# Side-chain choices at an antibody interface with HicB

The bacterial antitoxin HicB posed a problem of mixed chemistry. The site combined an exposed tryptophan and neighboring nonpolar residues with several arginines and an acidic loop. A binder had to cover the hydrophobic surface while compensating any charged groups that it removed from water.

The target sequence was: MNIAYSYTVEPQPEGGYLVQFVDLEEAFTEGETLEQAAFLAAEVLTGVLALRLERGEDVPPPSPAEGRPVAVPDAPVQAALLVRFAQQGKPLSELARAMGTSWPAAQRLTRPGNPTLKQLERAAAALGKRLVLALE

The starting antibody Fv, with heavy (VH) and light (VL) variable domains, was: VH: QVQLVQSGAEVKKPGASVKVSCKASGYTFTGSLMEWVRQAPRQGLEWMGEIDPKHGDAKLNQKFKDRVTMTRDTSTSTVYMELSSLRSEDTAVYYCARLEPGGGMEYWGQGTLVTVSS VL: DIVMTQTPLSLSVTPGQPASISCRSSQSLDDDDGIIDLYWYLHKPGQPPQLLIYEASNRASGVPDRFSGSGSGTDFTLKISRVEAEDVGVYYCMQTDARSSTFGGGTKVEIK

This is the structural model for those sequences.
């Protein structure tokens, strides 16, 4: 599963480009150039997703890009979302039990953070998944 | 701001049941676990259990497993702890508390005194 | 369940002097993620408990820097560098593991 969210880019009459994420109403920004808009899109995406995760709010999975540009959040947010989406609405108690850990420890994996690779691998196995790492 | 408001004090006879409520506001109710802790007179703090408000499942202290039930109502952002077959030893102040992302309980209800006497 | 043992049971401190409270667990609290689920609370009469330290060593929001937590494995310490009148109360350590959360028996701190 790739954590990549699509956004629209709209030129503005006064110059610049308006970025609006399709799946996240509060995730918008503006850049002077297309390159700057793409950079700021990744930054605002990370910020919005991190805040929702820290508050325990729902995060929608990315909808199909349909030819739109995509942005990827920072690694701590990606790790949290991979765990959250692999849960597929199952209780935190099931993750904790399958990992043999406390509910707080399992909860930390659903929030932005720096888990060890071993801990992410253990979480993936508990969710019936295999952790695969790639550099793109 | 995060706020947890508990139901009022109760006086019960041995063998009865009590249901304490804890209404949450100021945060996403289903996004955090809720803890229950009690303190009997001249005793230390005692963890009773925790509930996942999103899914309704609970982890209970084995000491109370047969006598305690934890439930919630997501429409009113309220959790409940019910303790049955009350004994005089169950006289205590009962607290709800929100579990923080880093663990631990930073936000607590005001406490509910439950008195069990004949 | 993991048993948490606190020492001393009570402590009488001259204002401005340091205090140290020990907490020992019956099993190691170390975990793969390097985070120790060990917490310290202060409980004053008529108030809910107040979280002081989380994850063994991190101060909670609004807690003065005269409070510090340390330790690993089975041995943990809460230190107060200079005790003030407002620090009077009962201090509890608590652990959380896969089975349950358990509190220590408490340490009462009083001013001489």
């Amino acid at each position: 599963m790739n954590i990549a969210y699509s956004y629209t880019v709209e030129p503005q009459p006064e110059g610049g480009y308006l970025v609006q994420f399709v799946d996240l109403e509060e995730a918008f920004t503006e850049g002077e150039t297309l390159e700057q808009a793409a950079f700021l899109a990744a930054e605002v995406l990370t910020g919005v997703l991190a805040l929702r995760l820290e508050r325990g709010e729902d995060v929608p999975p990315p909808s199909p890009a349909e030819g739109r540009p995509v942005a990827v959040p920072d690694a701590p947010v990606q790790a949290a979302l991979l765990v959250r989406f692999a849960q597929q609405g199952k209780p935190l108690s099931e993750l904790a039990r399958a990992m043999g850990t406390s509910w707080p420890a399992a909860q930390r994996l659903t929030r932005p953070g720096n888990p060890t690779l071993k801990q992410l691998e253990r979480a993936a196995a508990a969710l019936g998944k295999r952790l695969v790492l790639a550099l793109e | 701001q995060v706020q947890l408001v508990q139901s009022g004090a109760e006086v019960k006879k041995p063998g009865a049941s009590v249901k304490v409520s804890c209404k949450a506001s100021g945060y996403t109710f289903t996004g955090s676990l809720m803890e229950w802790v009690r303190q009997a007179p001249r005793q230390g703090l005692e963890w009773m259990g925790e509930i996942d408000p999103k899914h309704g499942d609970a982890k209970l202290n084995q000491k109370f497993k047969d006598r305690v039930t934890m439930t919630r109502d997501t429409s009113t952002s309220t959790v409940y702890m019910e303790l049955s077959s009350l004994r005089s030893e169950d006289t205590a102040v009962y607290y709800c508390a929100r579990l923080e992302p880093g663990g631990g309980m930073e936000y607590w209800g005001q406490g509910t005194l439950v008195t069990v006497s004949s | 369940d993991i048993v948490m043992t606190q020492t001393p049971l009570s402590l009488s401190v001259t204002p401005g002097q340091p205090a140290s409270i020990s907490c020992r667990s019956s099993q190691s609290l170390d975990d793969d993620d390097g985070i120790i689920d060990l917490y310290w609370y202060l409980h004053k009469p008529g108030q809910p408990p107040q979280l002081l330290i989380y994850e063994a060593s991190n101060r909670a929001s609004g807690v003065p820097d005269r409070f510090s937590g340390s330790g690993s494995g089975t041995d943990f310490t809460l230190k107060i560098s200079r005790v003030e009148a407002e620090d009077v109360g009962v201090y509890y350590c608590m652990q959380t593991d896969a089975r349950s959360s358990t509190f220590g028996g408490g340490t009462k701190v009083e001013i001489k």

Numbering ran sequentially along each chain. Below, binder residues carry a VH or VL label, and unlabeled residues belong to HicB. All structures were computed, as was every judgment of whether a mutation helped, harmed or preserved binding; nothing was measured. Each variant was built on and compared with the template, the best design up to that point.

## CDR-H1 beside Arg55 and Arg111

The first variant changed VH serine 32 to phenylalanine, replacing a residue that only grazed Gln107 and Arg111. The consequence was a large gain in predicted binding. The new ring lay against Arg55, and probably helped by offering a broad face to the arginine's methylene chain and flat guanidinium group. This variant became the template.

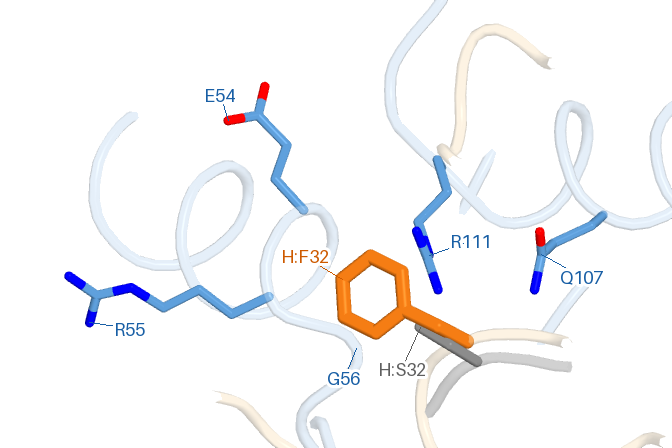
VH serine 32 to phenylalanine near Arg55, Gln107 and Arg111, with the old side chain gray, the new one orange and target residues blue. Each close-up shows one of several predicted models, with close polar atoms joined by dashes; the text follows the consensus of the predictions, so the two can differ.

The next mutation, VH phenylalanine 32 to aspartate, exchanged the ring on Arg55 for a short acid. With aspartate in place, predicted binding fell. The carboxylate formed a salt bridge with Arg111 and the VH Gly31 backbone gained a hydrogen bond to Gln107, but the packing on Arg55 disappeared, as did that of VH Pro101 on Arg111. The ion pair apparently did not repay these losses, and the template was kept.

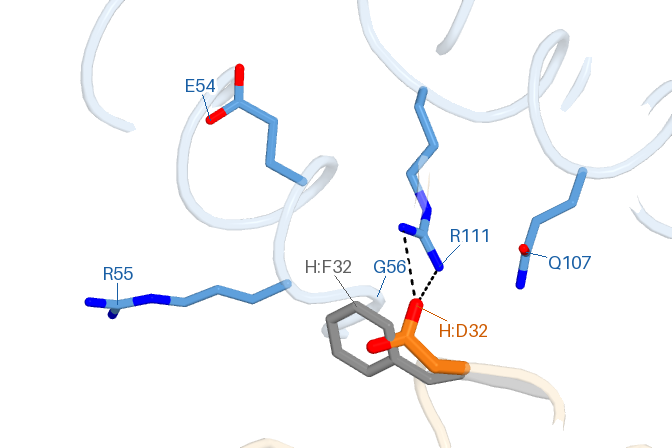
VH phenylalanine 32 to aspartate, shown with Arg55, Gln107 and Arg111.

## The acidic CDR-L1 loop

One variant combined VH isoleucine 51 to tyrosine, VL aspartate 31 to glycine and VL aspartate 37 to threonine. VH Ile51 had only brushed Trp103, and VL Asp31 had been similarly marginal at Arg122, whereas VL Asp37 had formed a salt bridge with Arg108. Together, the mutations were predicted to impair binding.

The tyrosine remained peripheral to Trp103, and neither new VL residue held a steady contact. VL Glu55 paired with Arg108, VH Gly31 bonded to Gln107 and VH Asp57 packed against Ser93, while VH His55 let go of Gly89 and Lys90. Removal of the VL Asp37 salt bridge was a plausible cause, although it was not tested alone. None of these mutations was retained.

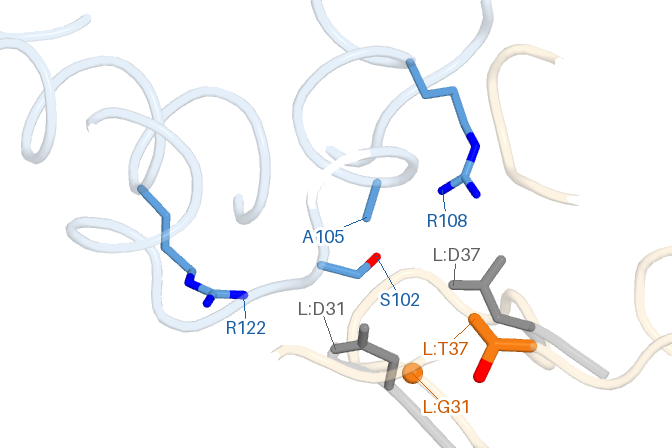
VL aspartate 37 to threonine and VL aspartate 31 to glycine, shown with Ser102, Arg108 and Arg122.

## The heavy-chain loops from Arg55 to Trp103

Mutation of VH phenylalanine 32 to tryptophan enlarged the ring resting on Arg55. With tryptophan in place, the modelled binder appeared to underperform the template, which was kept. The indole still lay against Arg55, so the contacts did not explain the difference.

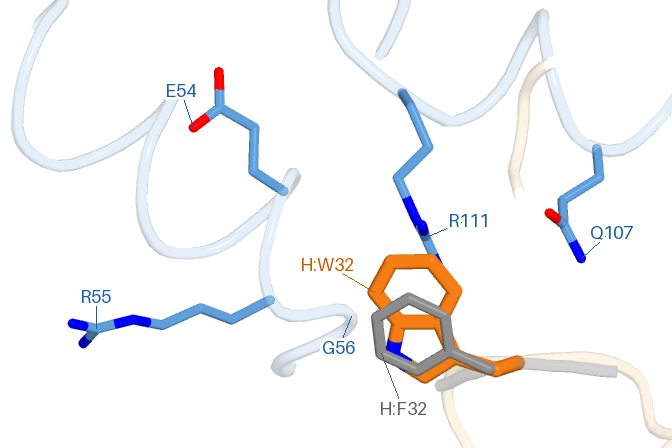
VH phenylalanine 32 to tryptophan beside Glu54, Arg55 and Arg111.

The next variant paired VH threonine 28 to tyrosine with VH leucine 33 to tryptophan. The threonine had hydrogen-bonded to the Arg55 backbone, and the leucine had nestled against Leu92, Trp103 and Gln107. With both mutations, computed affinity for HicB fell sharply.

The tyrosine instead met Gly56 and Glu57 and bonded to Asp58. The new tryptophan kept Leu92 and Trp103 but lost Gln107, while VL Asp37 gained a hydrogen bond to Ser102. The indole may have been too bulky for this patch, or the lost backbone bond may have mattered. Both mutations were set aside.

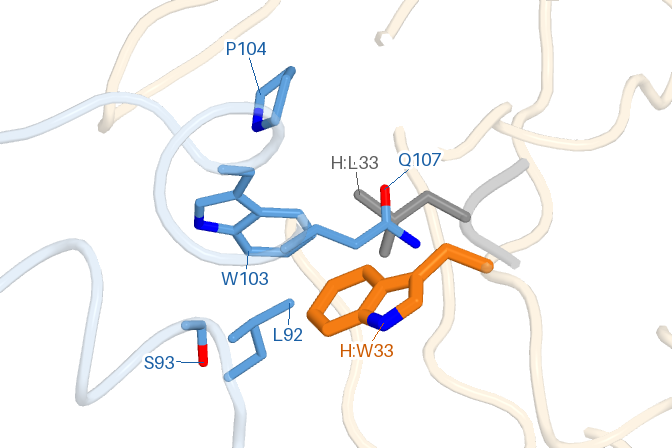
VH leucine 33 to tryptophan, shown with Leu92, Trp103 and Gln107.

VH leucine 33 to phenylalanine was then combined with VH proline 101 to glycine. The leucine had contacted Leu92, Trp103 and Gln107, and the proline had leaned on Arg111. Upon these mutations, the complex was predicted to form more readily.

The phenylalanine preserved the leucine's partners. The backbones of VH Gly101 and VH Gly102 hydrogen-bonded to Gln107 and Arg108, respectively, while VH Phe32 reached Arg111 and VH Asp52 met Trp103. Removing proline's constraint may have let CDR-H3 settle against the target helix, but neither mutation was isolated. This variant became the template.

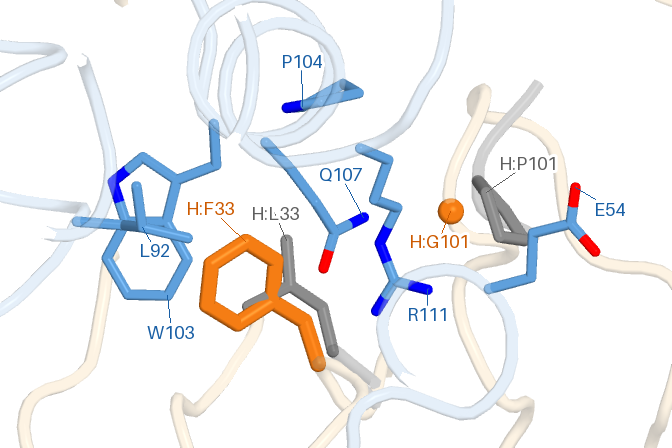
VH leucine 33 to phenylalanine and VH proline 101 to glycine, shown with Leu92, Trp103, Gln107 and Arg111.

The following variant carried VH phenylalanine 33 to leucine, VH aspartate 52 to glutamate and VH glutamate 100 to arginine. The ring had covered Leu92, Trp103 and Gln107, the aspartate had touched Trp103, and the VH Glu100 backbone had bonded to Gln107. The predicted consequence was stronger binding.

The restored leucine added Pro104 to the ring's partners. VH Glu52 packed against Leu92 and hydrogen-bonded to its backbone, whereas VH Arg100 scarcely reached Gln107. Elsewhere, VH Asp57 gained packing with Pro91 and Trp103, VL Glu55 paired with Arg108, and VH Phe32 left Arg111. Glutamate's longer reach offered a reasonable explanation, though the credit could not be divided. All three mutations passed into the new template.

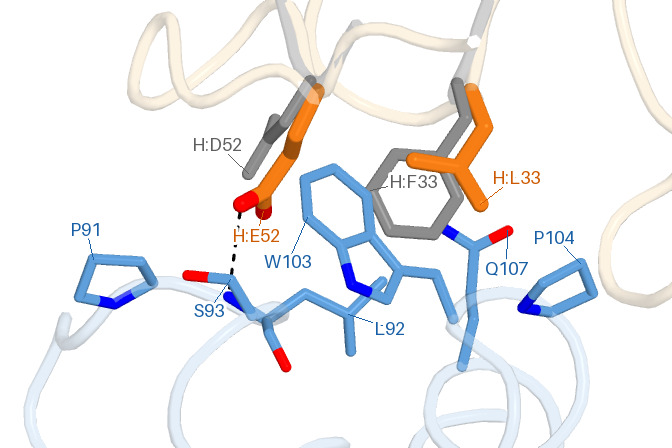
VH phenylalanine 33 to leucine and VH aspartate 52 to glutamate, shown with Leu92, Trp103 and Pro104.

## The CDR-H2 rim and the CDR-H3 glycines

VH aspartate 57 to serine shortened a side chain that had lain against Pro91, Ser93 and Trp103 and hydrogen-bonded to Ser93. With serine in place, predicted binding stayed about level. Only the Trp103 contact survived, suggesting that the others contributed little net energy. The template kept its aspartate.

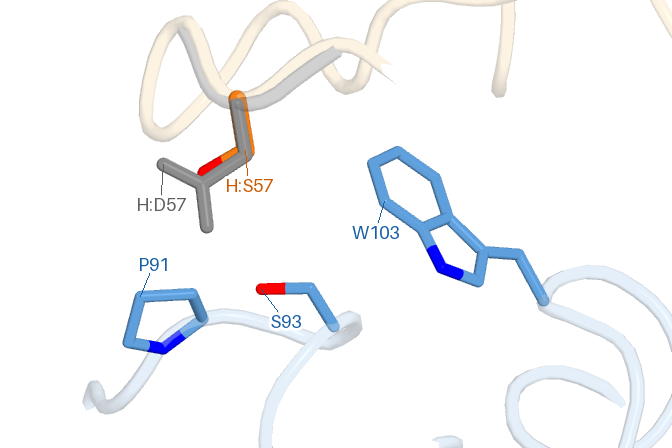
VH aspartate 57 to serine beside Pro91, Ser93 and Trp103.

Another variant joined VH glycine 101 to glutamate, VH glycine 103 to isoleucine and VL aspartate 32 to arginine. VH Gly101 had skimmed Gln107, Arg108 and Arg111, and VH Gly103 had skimmed Pro104 and Arg108. VL Asp32 had made a salt bridge with Arg122 and a backbone hydrogen bond to Thr116. According to the calculation, the combination impaired binding.

The glutamate lay along the helix from Pro104 to Arg111 and paired with the latter, but the isoleucine found no lasting partner. VL Arg32 pressed a positive charge against Arg122. VL Asp33 switched from Arg108 to Arg122, VL Ile35 lost Arg108, and VH Leu33 lost Gln107. Charge repulsion and reduced loop freedom could both have contributed, and the variant was dropped.

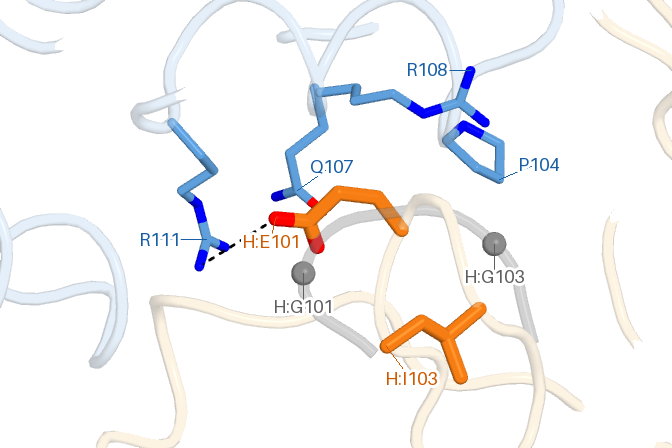
VH glycine 101 to glutamate and VH glycine 103 to isoleucine, shown with Pro104, Gln107, Arg108 and Arg111.

VH glycine 101 to tryptophan was tested alone, at the position that lightly touched Gln107, Arg108 and Arg111. With this mutation in place, the binder was predicted to fall short of the template. The indole rested on Arg111, while VH Lys54 came near the similarly charged Arg84. The added packing apparently did not offset that repulsion or the loss of glycine's compactness and flexibility, so glycine stayed.

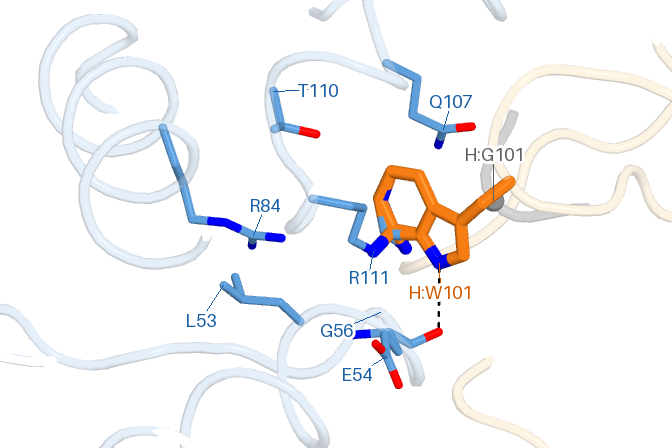
VH glycine 101 to tryptophan, shown with Glu54, Arg84, Gln107 and Arg111.

VH aspartate 57 to glutamate lengthened the acid that contacted Pro91, Ser93 and Trp103. With this mutation, computed affinity stayed roughly where it was. The glutamate retained the Pro91 packing and the Ser93 hydrogen bond, and VH Glu52 took up contact with Trp103. Together with the serine result, this suggested a tolerant position. The template was unchanged.

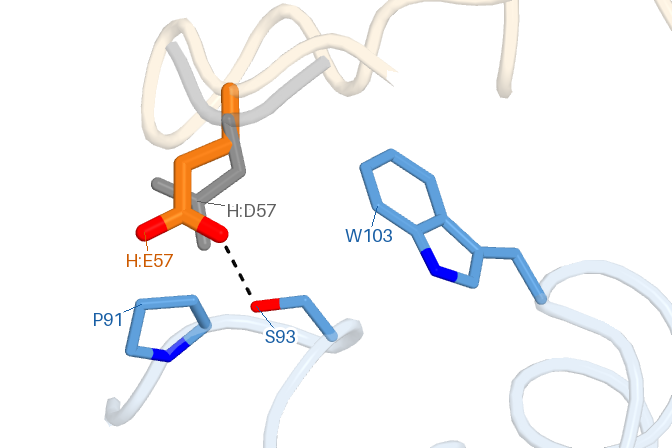
VH aspartate 57 to glutamate beside Pro91, Ser93 and Trp103.

VH glycine 101 to asparagine and VH glycine 102 to isoleucine were next combined with VL isoleucine 35 to glutamate. Both glycines had made only glancing contacts around Gln107 and Arg108, and VL Ile35 had rested on Arg108. Upon these mutations, the complex was expected to form less readily.

The asparagine hydrogen-bonded to Arg111, to the Glu54 backbone and, through its own backbone, to Gln107. VH Ile102 engaged Arg108, and VL Glu35 paired with Arg108 and bonded to Gln119. The VH Arg100 backbone also bonded to Gln107, while VL Asp33 traded Arg108 for Arg122. The new bonds may not have covered the costs of desolvating polar groups and restricting the loop. The variant was not carried forward.

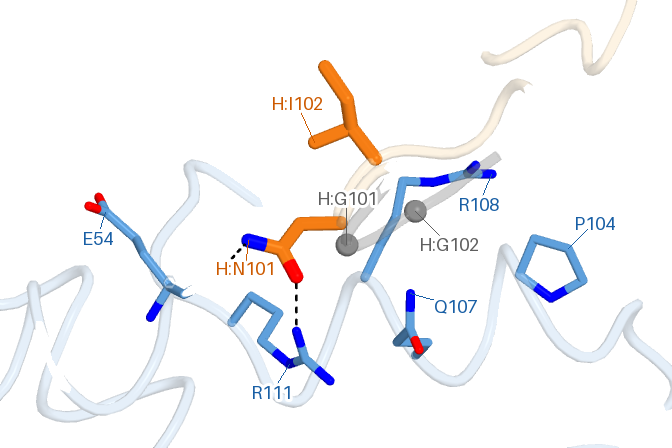
VH glycine 101 to asparagine and VH glycine 102 to isoleucine, shown with Glu54, Gln107, Arg108 and Arg111.

## CDR-H1 with its neighboring loops

VH phenylalanine 32 to glutamate was paired with VH glycine 101 to tyrosine. The phenylalanine had covered Arg55, and the glycine had grazed Gln107, Arg108 and Arg111. The consequence was weaker predicted binding.

Both new residues engaged Arg111, the glutamate by a salt bridge and the tyrosine by packing. VH Gly102 gained a backbone bond to Gln107, but the ring contact with Arg55 and the VL Glu55 bridge to Arg108 were lost. Either mutation could have been costly, given the earlier results at these positions, and neither was kept.

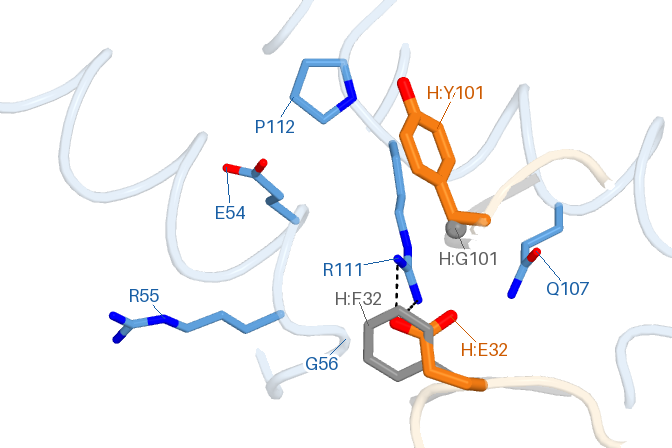
VH phenylalanine 32 to glutamate and VH glycine 101 to tyrosine, shown with Arg55, Gln107 and Arg111.

A further variant carried VH phenylalanine 32 to histidine, VH glutamate 52 to histidine and VH arginine 100 to isoleucine. The old residues had, respectively, covered Arg55, packed against and bonded to Leu92, and brushed Gln107. With these mutations in place, predicted binding fell steeply.

VH His32 lay against Arg55 and bonded to its backbone. VH His52 still touched Leu92 but lacked the hydrogen bond, and VH Ile100 made no stable contact. VH His55 lost Lys90, although VH Asp57 gained a bond to the Ser93 backbone and VL Asp33 one to Gln119. The missing Leu92 bond and the more polar ring on Arg55 were plausible but inseparable causes. The template was retained.

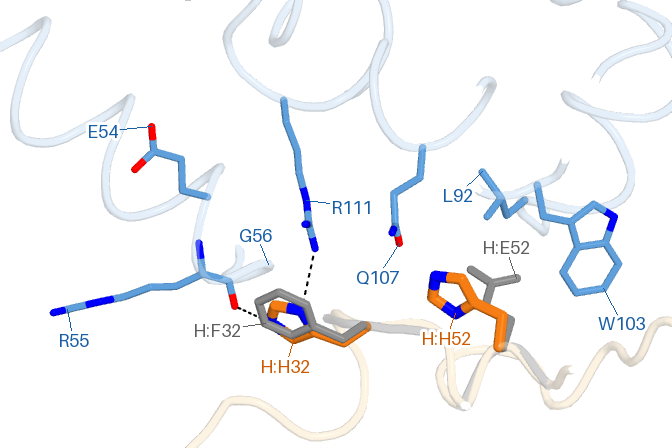
VH phenylalanine 32 to histidine and VH glutamate 52 to histidine, shown with Arg55, Leu92 and Trp103.

## The interface as a whole

The best design differed from the start by VH serine 32 to phenylalanine, VH aspartate 52 to glutamate, VH glutamate 100 to arginine and VH proline 101 to glycine. Its interface was modelled with confidence, and its predicted binding was far better than that of the starting Fv.

Its sequence was: VH: QVQLVQSGAEVKKPGASVKVSCKASGYTFTGFLMEWVRQAPRQGLEWMGEIEPKHGDAKLNQKFKDRVTMTRDTSTSTVYMELSSLRSEDTAVYYCARLRGGGGMEYWGQGTLVTVSS VL: DIVMTQTPLSLSVTPGQPASISCRSSQSLDDDDGIIDLYWYLHKPGQPPQLLIYEASNRASGVPDRFSGSGSGTDFTLKISRVEAEDVGVYYCMQTDARSSTFGGGTKVEIK

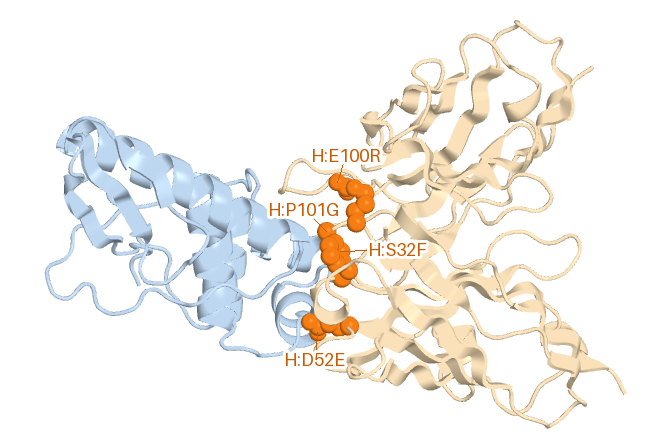
The whole final complex, with HicB pale blue, the binder pale orange and side chains that differ from the start as orange spheres.

The predictions favored moderately sized nonpolar side chains in CDR-H1. The clearest case was VH Phe32 against Arg55, which outranked serine, aspartate and tryptophan in single mutations. VH Leu33 on the Leu92, Trp103 and Pro104 patch, and VH Glu52 reaching the Leu92 backbone, were supported only in combination. Glycine was favored at VH 101, while VH 57 accepted aspartate, glutamate or serine. In the preferred light chain, VL Asp32 faced Arg122, and VL Asp33, VL Asp37 and VL Glu55 surrounded Arg108.

The predictions disfavored variants that put an acid at VH 32, placed tryptophan at VH 33, added side chains to the CDR-H3 glycines, or removed or reversed CDR-L1 charges, although much of that evidence came from grouped mutations. They favored a binder that covered the nonpolar patch, met Arg108 and Arg122 with acids and kept CDR-H3 slim, even when larger residues offered additional contacts.